A Nanobody on a Strand and a Helix: Glutamate Decarboxylase from Clostridia

The target was glutamate decarboxylase from Clostridia, shown here as a short chain that may be only one domain of the protein. Its binding site posed a mixed chemical problem. A strand running from Thr3 to Ala8 offered greasy side chains, the ring of Tyr6 and a backbone able to hydrogen-bond. Beside it, a helix presented Ala52, Gln56, Ile59 and Leu60, so oily patches sat next to an amide. On the other flank, Lys35 brought positive charge, with Ser36 and Tyr42 close by. A binder had to cover the oily parts without leaving polar groups unsatisfied.

Target sequence: MWTVIYIASDKETALKVEEAIRSEGFLVATREVMKSKRHGCYIEVIVPESEAQEAQNVILEKNL

The binder was a nanobody, a single antibody domain that makes most of its contacts through three loops, CDR1 to CDR3. Residues are numbered sequentially along each chain as shown, not by an antibody scheme.

Starting nanobody: QVQLQESGGGLVQPGGSLRLSCAASGTSSIGYNVGWYRQAPGKERELVASINSGAPPVYAESVEGRFTISRDNVKNTLYLQMNSLKPEDTAMYYCRDYESLSWGQGTQVTVSS

In the starting model, the binder's CDR2 and nearby framework lay along the strand. Ser50 and Val58 packed against the target's Ile7, Asn52 met Tyr6 and hydrogen-bonded to the backbone of Ile7, and Glu64 paired with Lys35. In CDR3, Arg96 reached Thr3 and the backbone of Val4, Tyr98 covered Val4, Ile5 and Ile7, Glu99 lay on Gln56 and Leu60, and Leu101 sat against Ala52. Every structure and every binding effect described here was calculated; nothing was measured at the bench.

The first variant combined N33F in CDR1, S53L in CDR2 and L101I in CDR3. It was predicted to bind worse, and the starting design stayed in place. Asn33 and Ser53 had made only slight contact, with the target's Gln56 and Leu64, while Leu101 packed on Ala52. The variant could not be placed on the target with confidence, so its new contacts are unknown. One possible reason is that two larger, oily side chains replaced polar ones where there was little to hold them, but the three mutations were not separated.

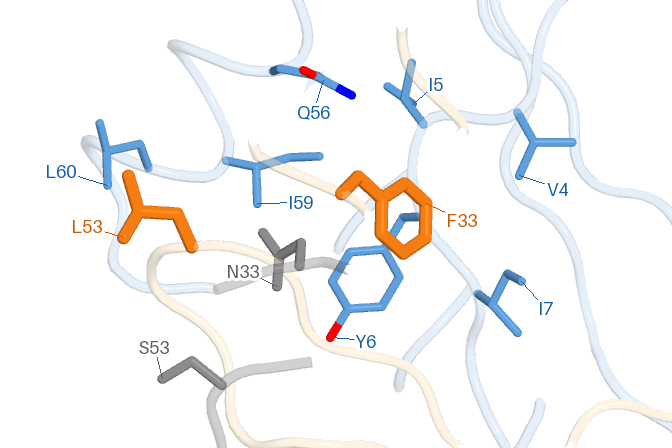
Close-up of N33F and S53L, old side chains gray and new ones orange, with the target's Val4, Ile5, Tyr6, Ile7, Gln56, Ile59 and Leu60 in blue. Here and below, any dashes link polar atoms that lie close in one sampled model; the text follows the consensus of the predictions, so the two can differ.

Next came N52F+S53I+R96H, two mutations in CDR2 and one in CDR3. The modelled interaction got weaker, and the working design did not change. Asn52 had packed on Tyr6 while its side chain hydrogen-bonded to the backbone of Ile7, and Arg96 had bonded to Thr3 and to the backbone of Val4. Phenylalanine could still stack on a tyrosine, but it has no polar group with which to replace the lost hydrogen bond. That probably contributed, though no reliable pose was available to show it.

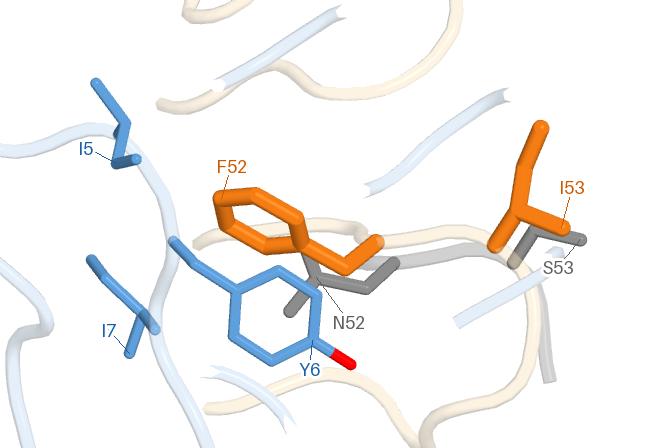
Close-up of N52F and S53I, with the target's Ile5, Tyr6 and Ile7 drawn.

The third variant, E99V+S100R, changed two neighbours in CDR3. It too was predicted to impair binding, and it was set aside. Glu99 had lain against the target's Gln56 and Leu60; Ser100 had no steady partner. Valine would seem a natural match for Leu60, and arginine could in principle have addressed a nearby amide. With no dependable model of the complex, the contacts do not explain the loss, and neither mutation can be blamed alone.

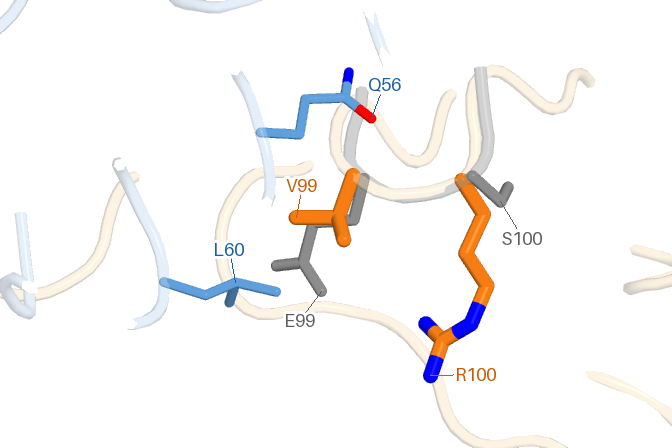
Close-up of E99V and S100R, with the target's Gln56 and Leu60 drawn.

R96K+E99V kept the valine but paired it with a different mutation. Computed binding was essentially unchanged, so the working design was retained. Arg96 had been hydrogen-bonding to Thr3 and the backbone of Val4, and lysine preserves the positive charge and the ability to donate hydrogen bonds. That similarity may be why the swap was tolerated, although a gain from one mutation could also have hidden a loss from the other. The pose was again too uncertain to decide.

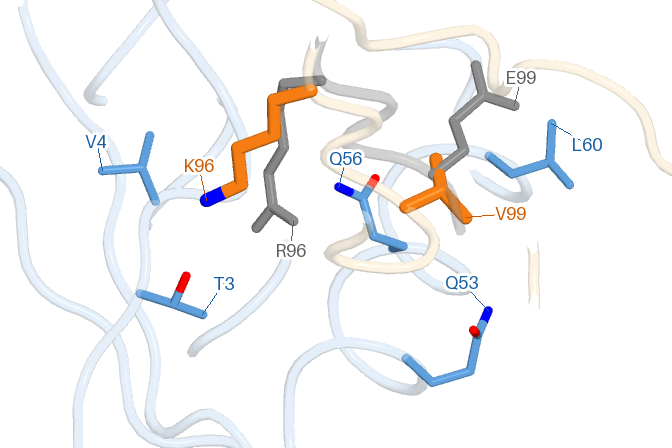
Close-up of E99V and R96K, with the target's Thr3, Val4, Gln53, Gln56 and Leu60 drawn.

Then came G31S+Y32N+S100R, with two mutations in CDR1 and one in CDR3. This variant was predicted to bind better, and it became the working design. None of the three original residues had held a steady contact. Afterwards Ser31 and Asn32 still had none, and Arg100 only grazed the target's Gln53. Elsewhere, Leu101 spread onto Gln53, Glu61 onto Lys35 and Glu64 onto His39, while Arg96 lost its bond to Thr3. Those modest shifts do not clearly account for the gain, and credit cannot be divided among the three.

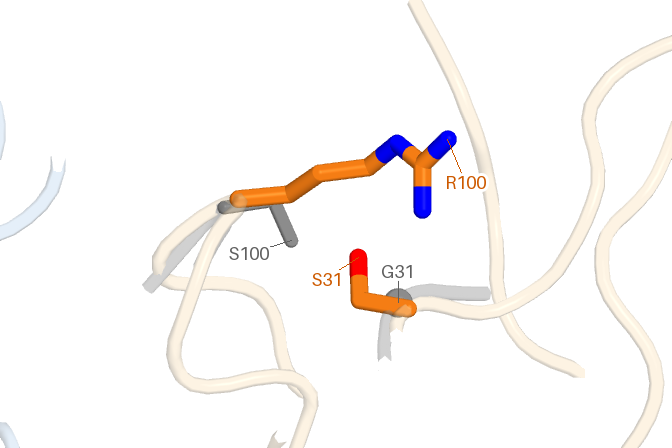
Close-up of S100R and G31S, where no target residue is close enough to be drawn.

From that new base, V58K+L101W altered CDR2 and CDR3 together. Computed binding went down sharply, and the variant was dropped. Val58 had been packing on the target's Ile7, Ser9 and Tyr42, and Leu101 on Ala52 and Gln53. Lysine would put a charge where a compact oily side chain had been, which is a plausible cause. Tryptophan is also far bulkier than leucine, and the pair leaves the two effects entangled.

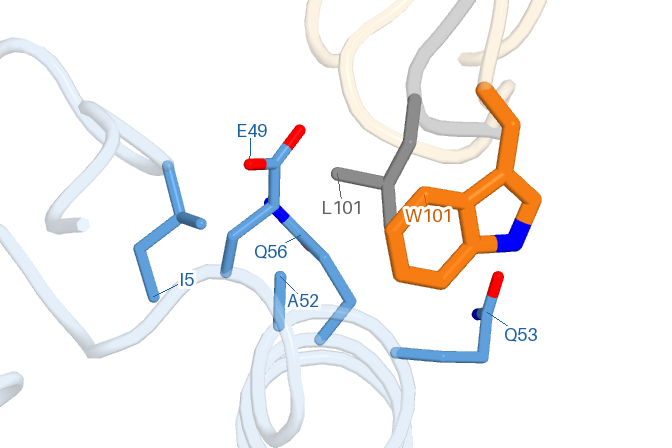
Close-up of L101W, the variant laid onto the earlier design's pose, with the target's Ile5, Glu49, Ala52, Gln53 and Gln56 drawn.

N52Y+Y98K+L101Y touched three contact positions at once. The combination was predicted to be strongly damaging, and the working design stood. Asn52 had bonded to and packed on Tyr6. Tyr98 had covered Val4, Ile5 and Ile7, while its backbone hydrogen-bonded to Gln56. Leu101 had rested on Ala52 and Gln53. The likeliest problem was lysine at 98, whose charge would face three oily side chains, but all three mutations remain suspects.

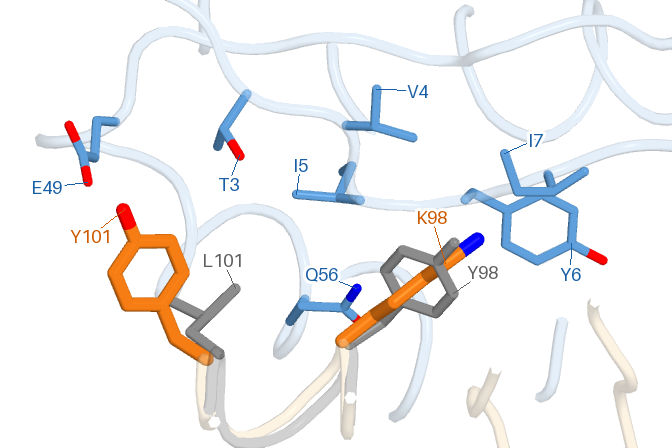
Close-up of Y98K and L101Y, the variant laid onto the earlier design's pose, with the target's Thr3, Val4, Ile5, Tyr6, Ile7, Glu49 and Gln56 drawn.

The next variant carried a single mutation, R96S in CDR3. The modelled interaction became much weaker, so arginine was kept. In the working design, Arg96 made only light contact with the target's Thr3 and Val4, which makes the size of the drop surprising. Serine is short and uncharged, and it probably could not reach the places arginine could. Because nothing else changed, this result does belong to position 96.

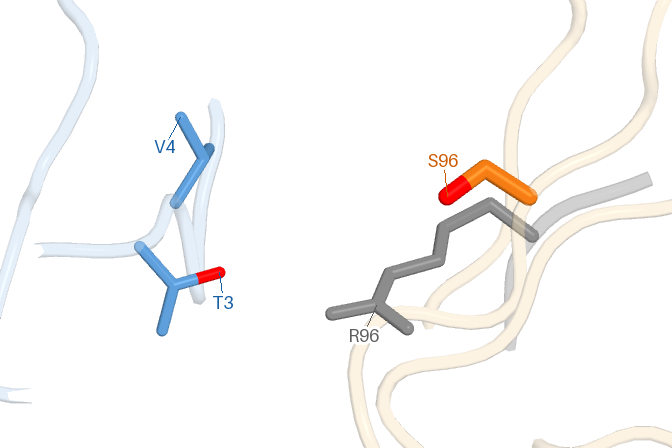
Close-up of R96S, with the target's Thr3 and Val4 drawn.

Y59F+Y98S altered one tyrosine in CDR2 and another in CDR3. It was predicted to bind far worse and was not carried forward. Tyr59 had contributed a hydrogen bond from its backbone to Lys35, and phenylalanine still has that backbone. Serine at 98, by contrast, would give up most of the cover over Val4, Ile5 and Ile7, a loss that something else would have to make good. Position 98 is therefore the stronger suspect, without being proven.

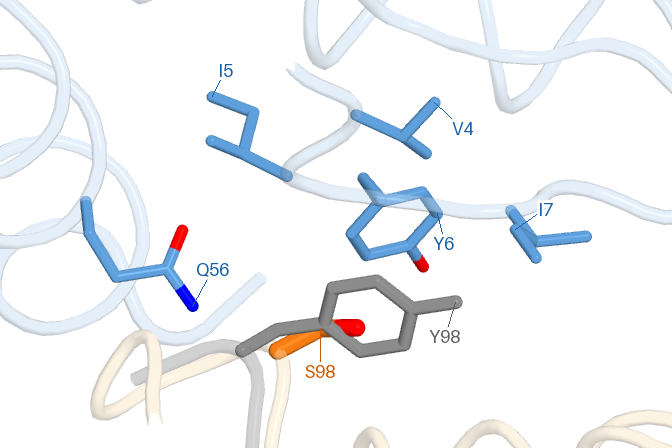
Close-up of Y98S, with the target's Val4, Ile5, Tyr6, Ile7 and Gln56 drawn.

S50T+V58L+L101D mixed two small changes in CDR2 with a drastic one in CDR3. Predicted binding fell steeply, and the working design was unchanged. Ser50 and Val58 had packed on the target's Ile7, with Val58 also touching Ser9 and Tyr42. Leu101 had rested on Ala52 and Gln53. Aspartate would replace an oily contact with a negative charge, a likely source of trouble. The gentler mutations were not cleared by that, since none was tested alone.

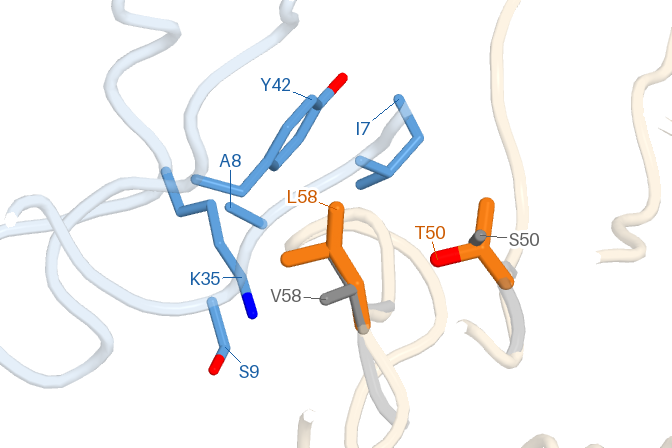
Close-up of V58L and S50T, the variant laid onto the earlier design's pose, with the target's Ile7, Ala8, Ser9, Lys35 and Tyr42 drawn.

P56S+Y59R+Y98E followed. It was computed to be severely damaging, and it went no further. Pro56 had only brushed the target's Ser9, and Tyr59 had used its backbone to reach Lys35. Tyr98 had the most to lose, since glutamate would set a negative charge against Val4, Ile5 and Ile7. An arginine at 59, near the positive Lys35, may have added repulsion. No trustworthy pose was available to weigh one against the other.

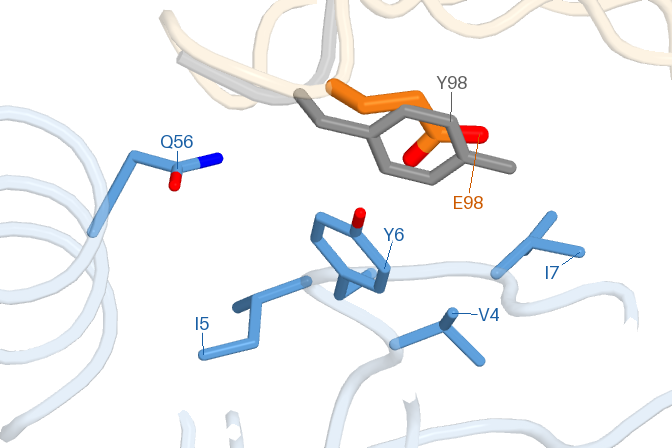
Close-up of Y98E, with the target's Val4, Ile5, Tyr6, Ile7 and Gln56 drawn.

A55G+E99R+R100T came next, and this time the complex could be modelled with confidence. Binding was nevertheless predicted to be worse, so the working design held. Residue 55 had no steady partner before or after. Glu99 had packed on Leu60 and bonded to Gln53 through its backbone; Arg99 packed on Gln56 instead. Thr100 lost the light touch on Gln53. Arg96 regained its bonds to Thr3 and the backbone of Val4, and Leu101 moved from Gln53 to Thr3. Evidently those gains were not enough, perhaps because a charged side chain at 99 suited the oily Leu60 poorly.

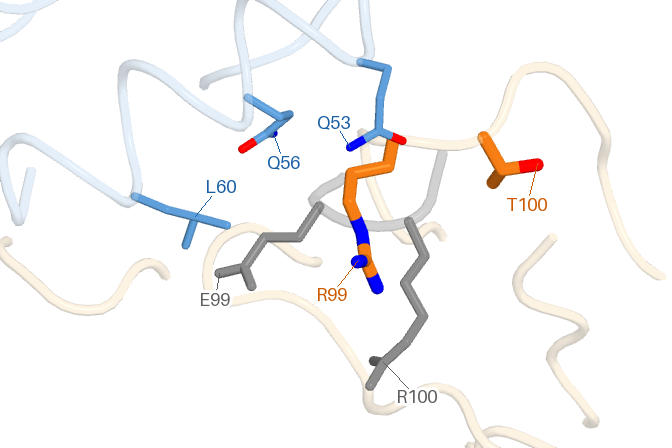
Close-up of E99R and R100T, with the target's Gln53, Gln56 and Leu60 drawn.

R100L then tested position 100 alone. It was predicted to impair binding, and Arg100 stayed. The visible change was small: arginine's faint contact with the target's Gln53 disappeared, and leucine found no steady partner. Leucine has neither charge nor a polar group to offer an amide, which fits the direction of the result. So slight a contact hardly explains the whole loss, however.

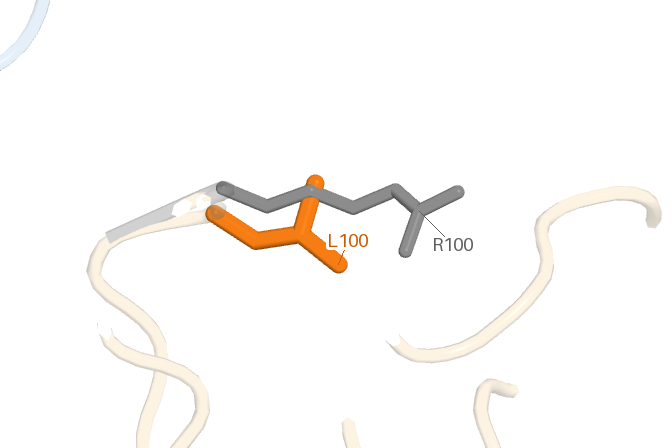
Close-up of R100L, where no target residue is close enough to be drawn.

N52E+E99Y paired a CDR2 mutation with one in CDR3. The modelled interaction weakened greatly, and neither mutation was kept. Asn52 had hydrogen-bonded to Tyr6 and packed on it, while Glu99 packed on Leu60 and made its backbone bond to Gln53. Glutamate in place of the neutral asparagine would bring a negative charge to a contact that had none, a reasonable suspicion. Whether tyrosine at 99 helped or hurt could not be told.

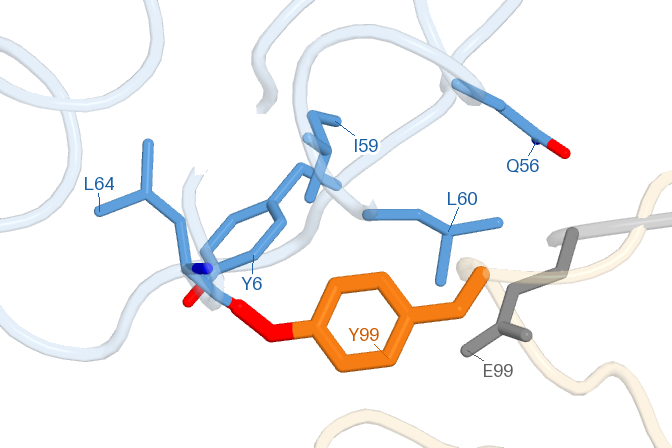
Close-up of E99Y, with the target's Tyr6, Gln56, Ile59, Leu60 and Leu64 drawn.

A55R was another single mutation, in CDR2. It was predicted to be advantageous and became the working design. Ala55 had touched nothing steadily. Arg55 hydrogen-bonded to the target's Tyr6 and Thr13 and to the backbone of Leu64. In exchange, Asn33 lost a bond to the backbone of Ile5, and Asn52 no longer packed on Tyr6. The long, polar side chain probably paid its way by reaching partners that alanine could not.

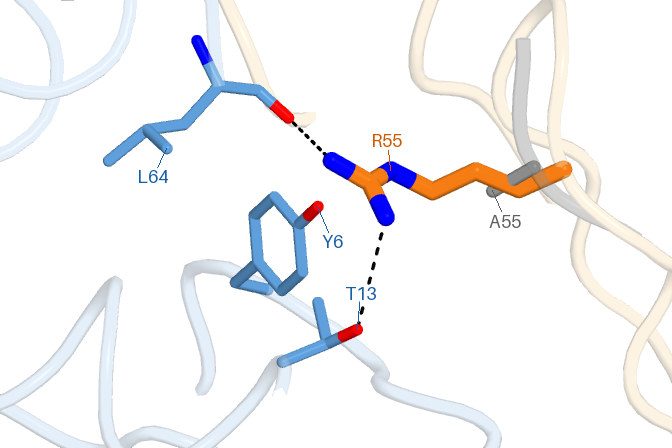
Close-up of A55R, with the target's Tyr6, Thr13 and Leu64 drawn.

On that base came S50N+Y98N+E99V. Computed binding collapsed, and the working design remained as it was. Ser50 had packed on Ile7, Tyr98 had covered Val4, Ile5 and Ile7 with a backbone bond to Gln56, and Glu99 had packed on Leu60. Asparagine is larger than serine and more polar than tyrosine, so either substitution might have been at fault. This variant alone could not say which.

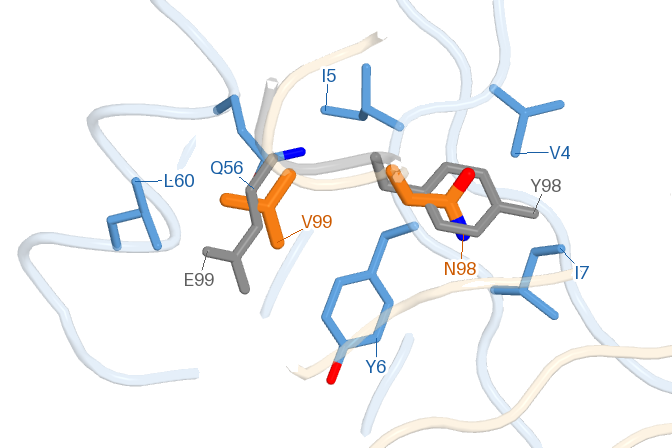
Close-up of Y98N and E99V, with the target's Val4, Ile5, Tyr6, Ile7, Gln56 and Leu60 drawn.

Y98N+E99V repeated that variant with Ser50 left alone. It was predicted to bind far better, and it became the working design. Asn98 kept only light contact with the strand, but Val99 now packed on Tyr6, Gln56, Ile59 and Leu60. Asn33 packed on Tyr6 and bonded to the backbone of Ile7, and Asn32 reached Leu64. Arg55 lost its bonds to Tyr6 and the backbone of Leu64, and Leu101 left Gln53. The probable gain was an oily side chain meeting an oily patch. Set beside the previous variant, this result also isolates S50N as the harmful mutation there.

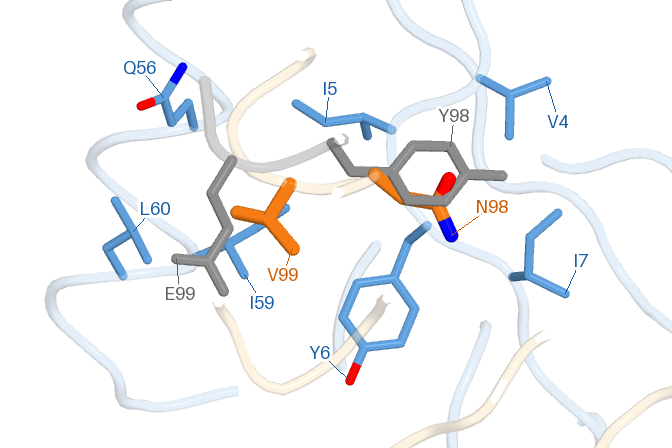
Close-up of E99V and Y98N, with the target's Val4, Ile5, Tyr6, Ile7, Gln56, Ile59 and Leu60 drawn.

The last variant was V99R+L101G. It was predicted to bind far worse, and the working design was kept. Val99 had its broad contact with Tyr6, Gln56, Ile59 and Leu60, and Leu101 packed on Ile5 and Ala52. Arginine would bring charge into the first patch, and glycine has no side chain with which to fill the second. Both losses are plausible, but they were not separated.

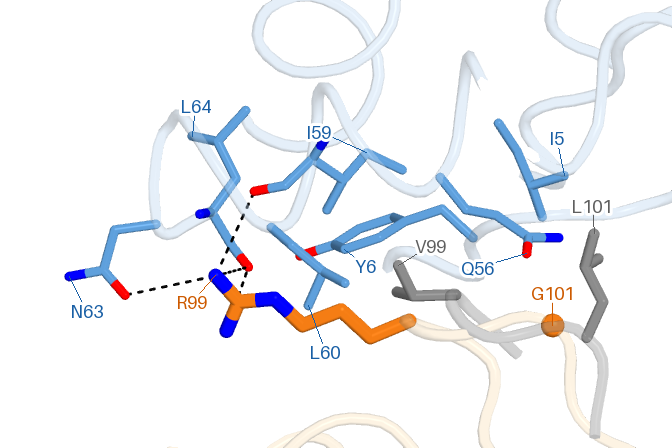
Close-up of V99R and L101G, with the target's Ile5, Tyr6, Gln56, Ile59, Leu60, Asn63 and Leu64 drawn.

The best design overall was therefore the one carrying G31S+Y32N+S100R, A55R and Y98N+E99V, with computed binding far better than the start.

Final nanobody: QVQLQESGGGLVQPGGSLRLSCAASGTSSISNNVGWYRQAPGKERELVASINSGRPPVYAESVEGRFTISRDNVKNTLYLQMNSLKPEDTAMYYCRDNVRLSWGQGTQVTVSS

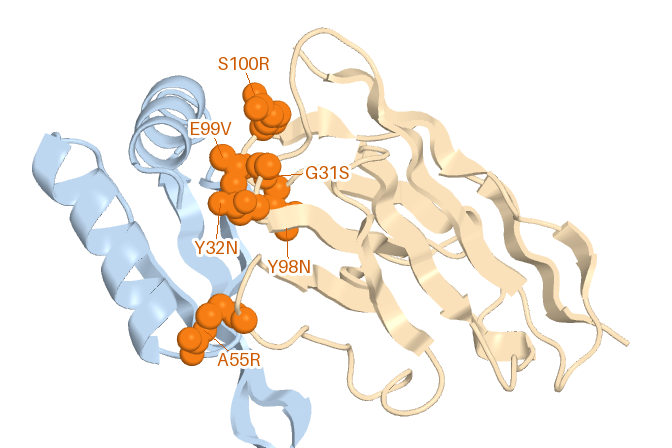
The whole final complex, target pale blue and binder pale orange, with the side chains that differ from the start shown as orange spheres.

What does this target want from a binder? The predictions favor an oily side chain of modest size at 99, set against Tyr6, Ile59 and Leu60. Valine did this well alongside Asn98, but with Tyr98 it was neutral or worse in mixed variants, so the two positions are best treated as a pair. Arginine at 99 fared badly both times, always in company. At 101, leucine against Ile5 and Ala52 was never bettered: isoleucine, tryptophan, tyrosine, aspartate and glycine all sat in losing combinations.

Along the strand, the predictions favor small Ser50 beneath Ile7, where asparagine was clearly harmful, and compact Val58 over Ile7 and Tyr42. Asn52, which bonded to Tyr6, is worth keeping, since phenylalanine, tyrosine and glutamate there all appeared in weaker variants.

Long, positively charged side chains had their place at the edges. Arg96 served Thr3 and the backbone of Val4, and serine could not stand in for it. Arg55 helped by itself and ended in a salt bridge with Asp10. Arg100 was preferred to leucine. Glu64, never changed, kept its salt bridge with Lys35, and Tyr59 met the same lysine through its backbone.

What the predictions warn against is charge pressed onto the oily strand or helix, and extra bulk beneath Ile7. Most other warnings come from combined mutations, so they are better used as starting points for single changes than as settled rules.